# Tuning a minibinder against Pseudomonas PnpD

The surface this binder covers on the Pseudomonas protein PnpD is built mostly from helices. Leucines, isoleucines and alanines give it a largely hydrophobic character, with histidines, an arginine and a glutamate among them.

The target sequence, possibly a single domain of the protein, is: MALHHKLCHTLGVTFNLPHAETHTIVLPDAIAYNEDHAKAQTARISFALGVEGTVPGAALALYDLAVELGAPTALESLGVGEGDMQRAADIALQNPYWNPAPIEHDAILKLLSNALQGNRPA

The starting 69-residue minibinder is: SLSIRDAVDAAAVIMDGGEAPELDPIPERIVERLRRRGEGSPRAERLRRRLIRLLEVRQELAREAAAAQ

Predicted starting complex, target first:
């Protein structure tokens, strides 16, 4: 998924964040961002997670899986803050990359702020 | 741990529609290891089954991409 990899690369390179934790924290929000443009893929993840036909979709199911596994859910636990999310959004948008959904600065910043705080994806 | 990273990688491949076949096929050893590592509690068994399903879907996509080449 282009957005997930782009954001994680930006965060990792810019702030020297650990790879596995960064990818785990960002993935649920990246899936939520793209789910209207990747419904078949989202449905396969939901089927695999056993949540097809429930209120939570694939993004929420992956977030809850991370919680159950004891994995970190918030980028702030890795030592970054809201100002860093502003910088990451600016850097990530300097070189656009292909993504199923349109890439918009305010939407990306909202994604990163949600990942920063470790909120369940909206 | 191997389980959460594998789940994240599997979900990412699924989101790309299996168009990233360059990822190594999911080793059946990883799936078999997950099946054996259950703690016996209903929660641990449910979690293990979810991880196995994600890895199996990723494996199917990798096989489908290879067959189309």
């Amino acid at each position: 998924m282009a957005l997930h990899h782009k954001l994680c690369h930006t965060l990792g390179v810019t702030f020297n964040l650990p790879h596995a934790e960064t990818h785990t924290i960002v993935l649920p929000d990246a899936i939520a961002y793209n789910e209207d443009h990747a419904k078949a893929q989202t449905a396969r993840i939901s089927f695999a997670l056993g949540v097809e036909g429930t209120v939570p979709g694939a993004a929420l199911a992956l977030y809850d899986l991370a919680v159950e596994l004891g994995a970190p859910t918030a980028l702030e636990s890795l030592g970054v803050g809201e100002g860093d999310m502003q910088r990451a959004a600016d850097i990530a948008l300097q070189n656009p990359y292909w993504n199923p959904a349109p890439i918009e600065h305010d939407a990306i910043l909202k994604l990163l702020s949600n990942a920063l705080q470790g909120n369940r994806p909206a | 741990s191997l389980s959460i990273r594998d789940a994240v990688d599997a979900a990412a491949v699924i989101m790309d529609g299996g168009e990233a076949p360059e990822l190594d096929p999911i080793p059946e050893r990883i799936v078999e290891r997950l099946r054996r590592r259950g703690e016996g509690s209903p929660r641990a068994e449910r979690l293990r089954r979810r991880l196995i399903r994600l890895l199996e879907v990723r494996q199917e996509l990798a096989r489908e991409a290879a067959a189309a080449q």

The binder meets this surface with its first and third helices. None of these designs has been made or assayed, so every structure and binding effect is computed. In each round, a script makes one substitution in the parent sequence, meaning the best design so far.

## Round 1: I14V

Binder Ile14, in the first helix, rests against the target's Gln41 and Ile45. The I14V variant is predicted to engage the target less strongly than the parent sequence, and is dropped. It yields no reliable binding pose. Valine is only one carbon smaller, so isoleucine's extra reach may matter here.

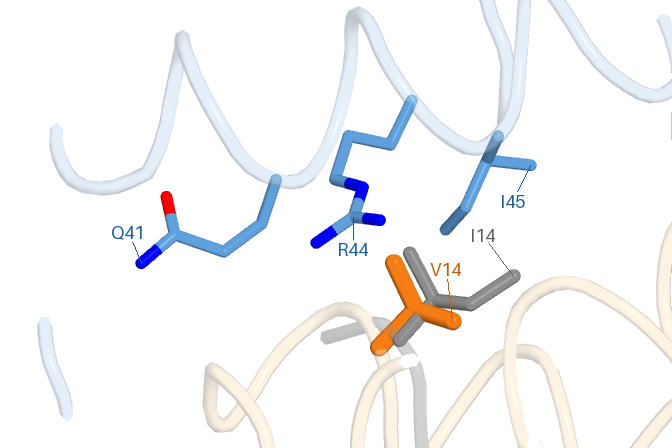
I14V beside target Gln41, Arg44 and Ile45, with the old side chain gray, the new one orange and target residues blue. Each close-up shows one of several predicted models, with close polar atoms joined by dashes; some don't hold up in repeat predictions, and the text doesn't count them.

## Round 2: E60R

Glu60, on the binder's third helix, grazes target Arg44. Judged against the parent sequence, the E60R variant's modelled hold is neither firmer nor looser, so glutamate stays. The arginine makes no lasting target contact, and can probably turn away from the like charge.

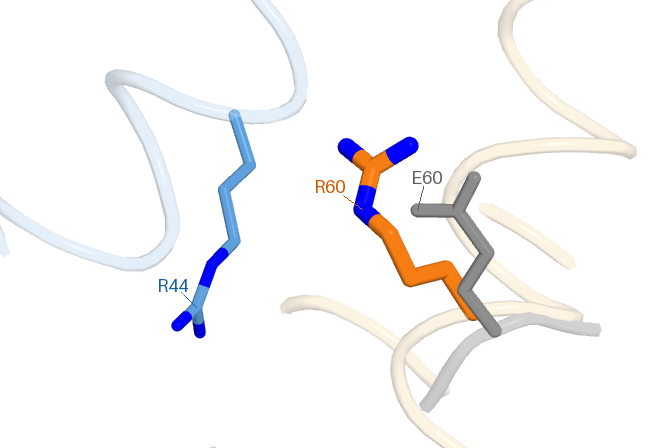
E60R near target Arg44.

## Round 3: R46N

Binder Arg46, also in the third helix, has no persistent contact with the target. In a word, the prediction for R46N is neutral, and the parent sequence stands. Asparagine makes no steady contact either, suggesting this position contributes little.

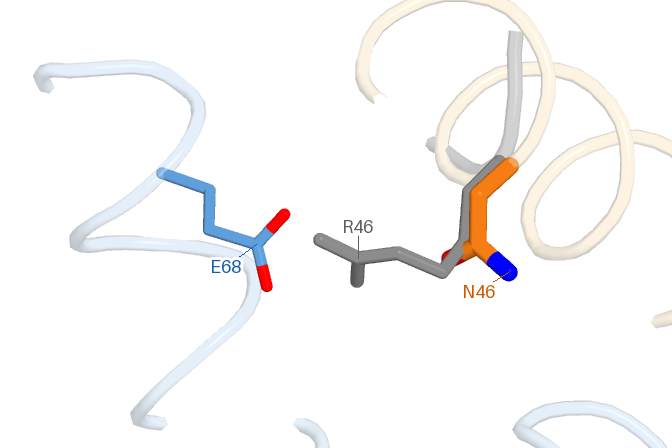
R46N with target Glu68.

## Round 4: S3M

Ser3, early in the binder's first helix, makes no steady target contact. The S3M variant is predicted to bind more strongly and becomes the parent sequence. Methionine just reaches target Leu69, plausibly extending the hydrophobic interface at its edge.

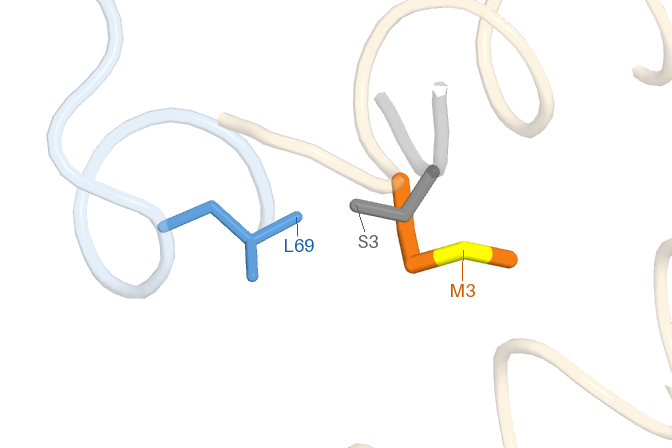
S3M beside target Leu69.

## Round 5: A12L

Binder Ala12, further along that helix, brushes target His5 and Leu27. The A12L variant's computed hold is firmer, and the substitution is carried forward. Leucine packs against the target's His4, His5 and Leu27, apparently filling space that alanine leaves open.

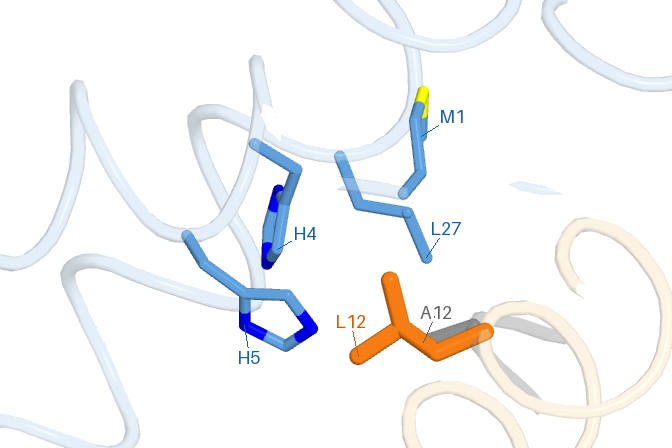
A12L among target Met1, His4, His5 and Leu27.

## Round 6: R50E

Arg50, in the binder's third helix, lies against target Leu49 and forms a salt bridge with target Glu68. For R50E, the one-word forecast is worse, so arginine stays.

Glutamate keeps the Leu49 contact but loses the bridge, and like charges probably repel. Binder Leu12 and Leu47 also lose their packing on target Leu27 and Leu69, respectively, although binder Asp16 gains a hydrogen bond to target His5.

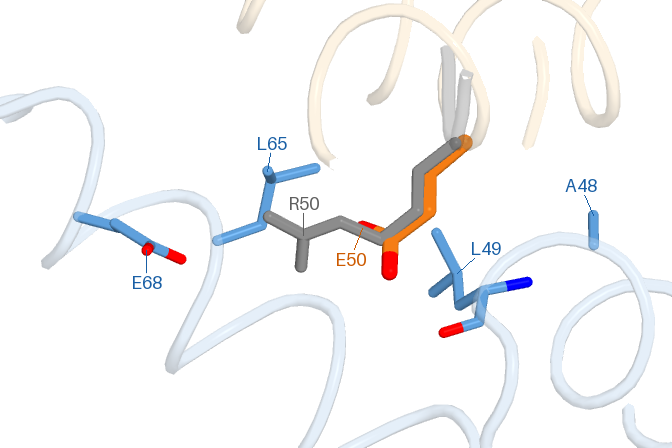
R50E with target Ala48, Leu49, Leu65 and Glu68.

## Round 7: A7L

Ala7, in the binder's first helix, lightly touches target Leu65. The A7L variant is expected to engage the target less strongly than the parent sequence, and is set aside.

Leucine packs on target Leu62 and Leu65, and binder Leu47 also reaches Leu65. However, binder Met3 loses target Leu69, and binder Ile4 loses target Ala66. The added bulk seems to pry the start of the helix away.

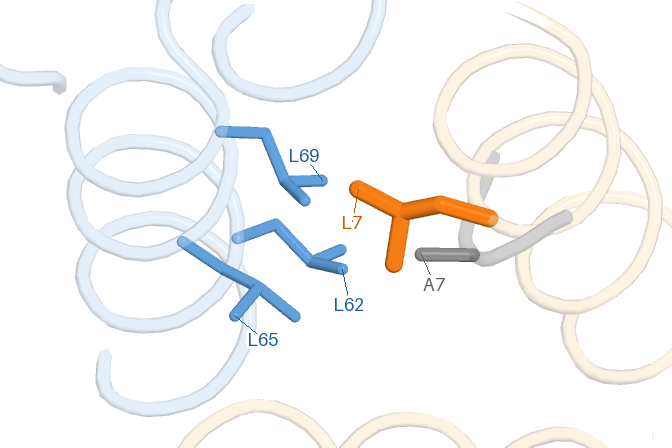
A7L against target Leu62, Leu65 and Leu69.

## Round 8: A7R

The same binder alanine, with its light touch on target Leu65, now becomes arginine. The A7R variant's predicted hold is far looser, and alanine remains. No trustworthy pose emerges. Both replacements suggest that room is limited, and arginine would also bring a charge among leucines.

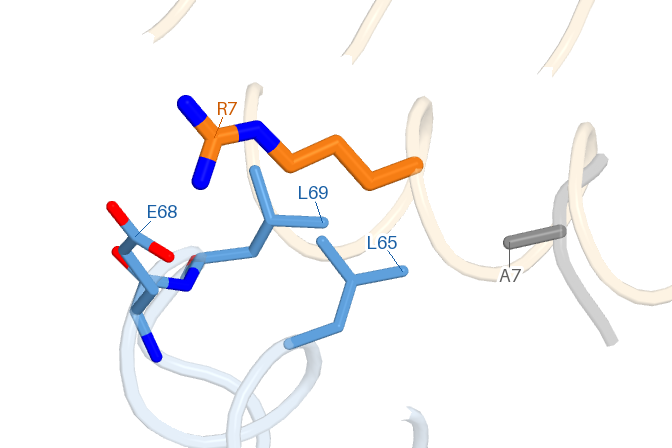
A7R laid onto the earlier design's pose, with target Leu65, Glu68 and Leu69.

## Round 9: L51Y

Binder Leu51, in the third helix, only skims target Leu65 in the current parent sequence. I would sum up the L51Y prediction as much worse, and leucine is retained. Tyrosine finds no stable target contact, and binder Leu47 loses target Leu69. The ring may disturb how this helix seats.

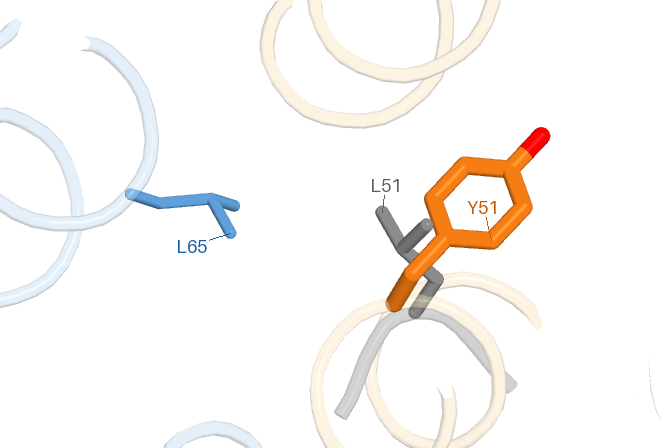
L51Y near target Leu65.

## Round 10: A11G

Ala11, in the binder's first helix, sits against target Leu62. The A11G variant is modelled as binding far less strongly and is discarded. Its pose cannot be placed with confidence. Glycine removes the packing methyl group and tends to destabilize helices, and either effect could be responsible.

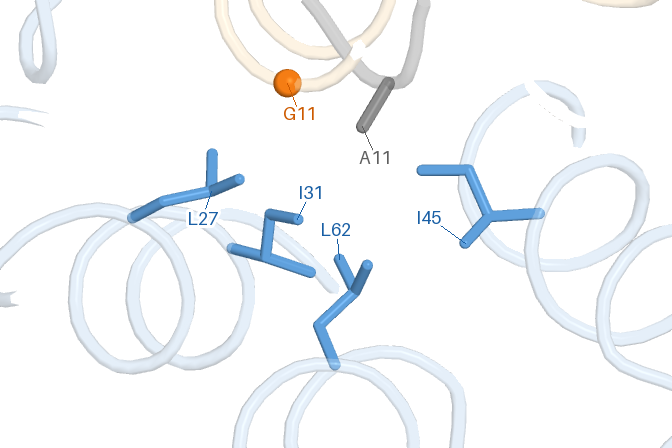
A11G with target Leu27, Ile31, Ile45 and Leu62.

## Round 11: L47K

Leu47, on the binder's third helix, packs against target Glu68 and Leu69. Against the parent sequence, the L47K variant's computed grip is looser, so it is not kept. Lysine preserves both contacts and adds a hydrogen bond to the Glu68 backbone. Perhaps that bond cannot repay the cost of partly burying a charge.

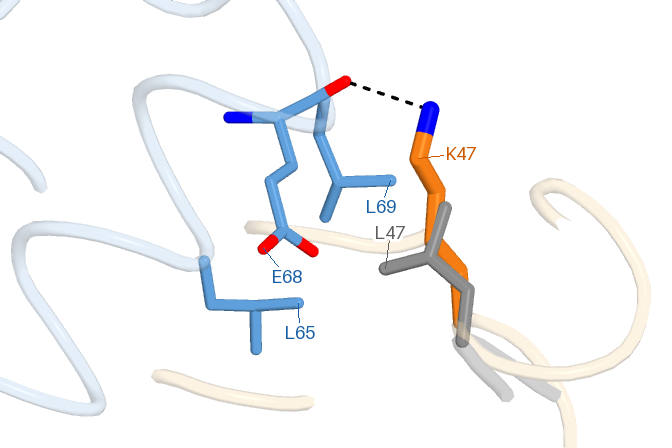
L47K beside target Leu65, Glu68 and Leu69.

## Round 12: V57M

Binder Val57, later in the third helix, leans on target Arg44. The computed verdict on V57M is much worse, and valine stays. Methionine still packs on Arg44, so the contacts do not explain the drop.

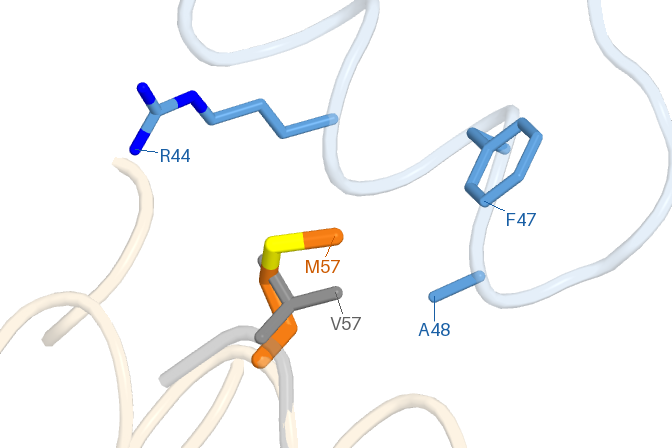
V57M with target Arg44, Phe47 and Ala48.

## Round 13: Q59I

Gln59, in the binder's third helix, has no lasting target contact. The Q59I variant is predicted to engage the target more strongly and becomes the parent sequence. Isoleucine makes no steady contact either, leaving the gain unexplained at the interface. An effect within the binder is possible.

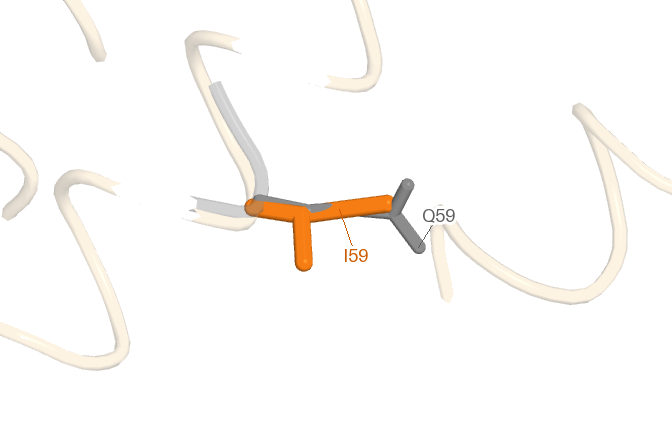
Q59I, with no target residue close enough to draw.

## Round 14: L54Y

Binder Leu54, midway along the third helix, rests on target Ile45 and Ala48. The L54Y variant's modelled hold is far looser, and it is rejected.

Tyrosine packs on target Leu27, Ile45 and Leu62, and the pose shifts. Binder Val57 gains target Ile45 and Ala48, and binder Arg58 gains Ile45, but binder Ile4 loses target Thr24, Leu65 and Ala66. The ring seems to fit only by unseating the first helix.

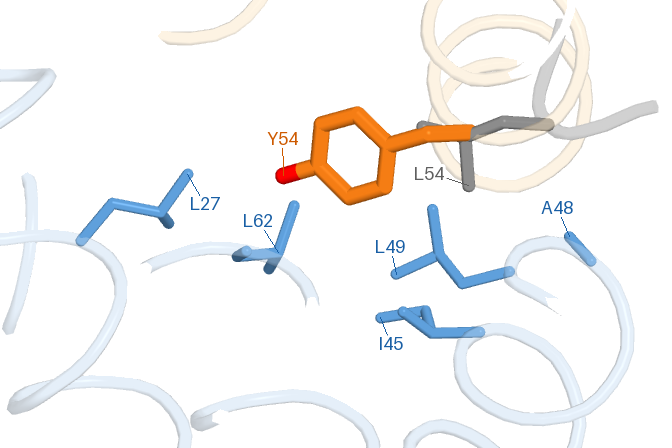
L54Y among target Leu27, Ile45, Ala48, Leu49 and Leu62.

## Round 15: L61V

Leu61, toward the end of the binder's third helix, packs on target Arg44. In a word, L61V is predicted to be better, and it joins the parent sequence. Valine only grazes Arg44. The smaller side chain might leave that arginine freer to meet nearby binder glutamates, though this is conjecture.

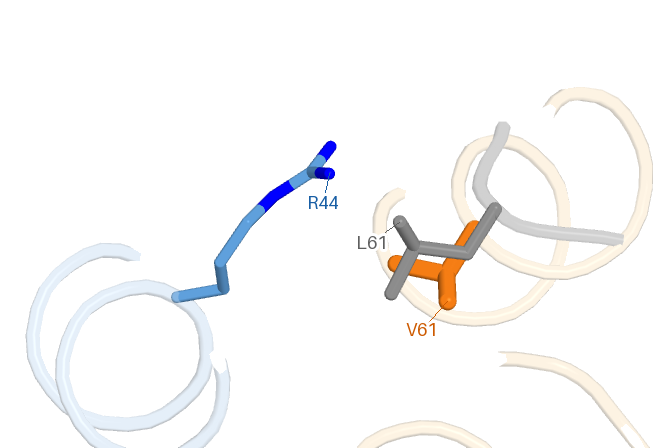
L61V beside target Arg44.

## Round 16: V57Q

Binder Val57 now contacts both Arg44 and Ala48 of the target. The V57Q variant is expected to bind less strongly than the parent sequence, so valine is kept.

Glutamine has no steady target contact. Binder Ala11 trades target Leu62 for Ile45, binder Leu47 and Arg50 lose their contacts with target Glu68, and binder Leu23 and Asp24 pick up target His5. Taken with methionine, this suggests that longer, flexible side chains suit position 57 poorly.

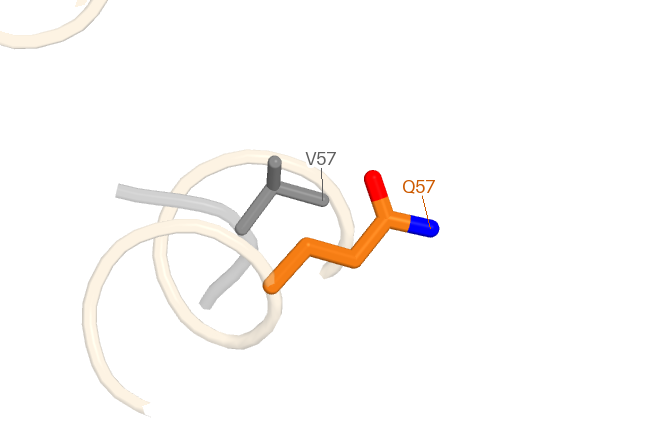
V57Q, with the old binder laid onto the new pose and no target residue close enough to draw.

## The resulting design

The best design carries S3M, A12L, Q59I and L61V. It is predicted to bind far better than the starting design, with a confidently modelled interface.

Its sequence is: SLMIRDAVDAALVIMDGGEAPELDPIPERIVERLRRRGEGSPRAERLRRRLIRLLEVRIEVAREAAAAQ

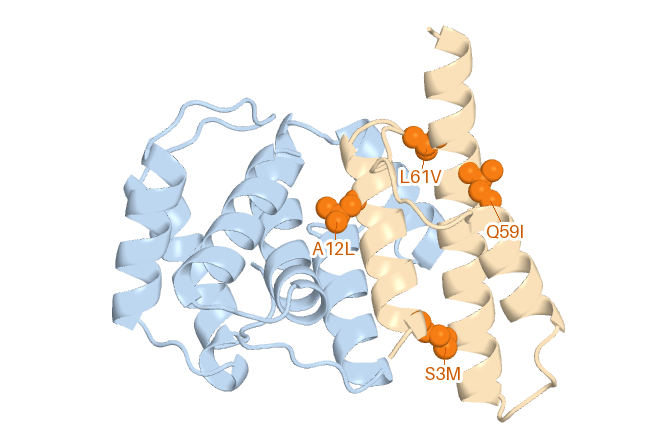
The whole final complex, with the target pale blue, the binder pale orange and side chains that differ from the start as orange spheres.

## What PnpD wants from a binder

The predictions favor a hydrophobic first helix with closely matched side-chain sizes. Binder Ile4, Val8 and Met15 make broad contacts, including target Thr24, Leu27 and Ile45, though none is varied here. Isoleucine is preferred to valine at binder position 14, and alanine suits positions 7 and 11, facing target Leu65 and Leu62. Extra hydrophobic bulk helps at position 3, beside target Leu69, and at 12, against target His4, His5 and Leu27.

On the binder's third helix, the models favor leucines at 47, 51 and 54, compact valines at 57 and 61, and, for unclear reasons, isoleucine at 59. Charges pair around this patch: in the final model, binder Arg43 and Arg50 bridge to target Glu68, and binder Glu60 and Glu64 to target Arg44, although position 60 also tolerates arginine.

The predictions argue against bulk at binder position 7, glycine at 11, lysine at 47, glutamate at 50, tyrosine at 51 or 54, and longer side chains at 57. New contacts alone are a poor guide, since they can come at the expense of packing elsewhere.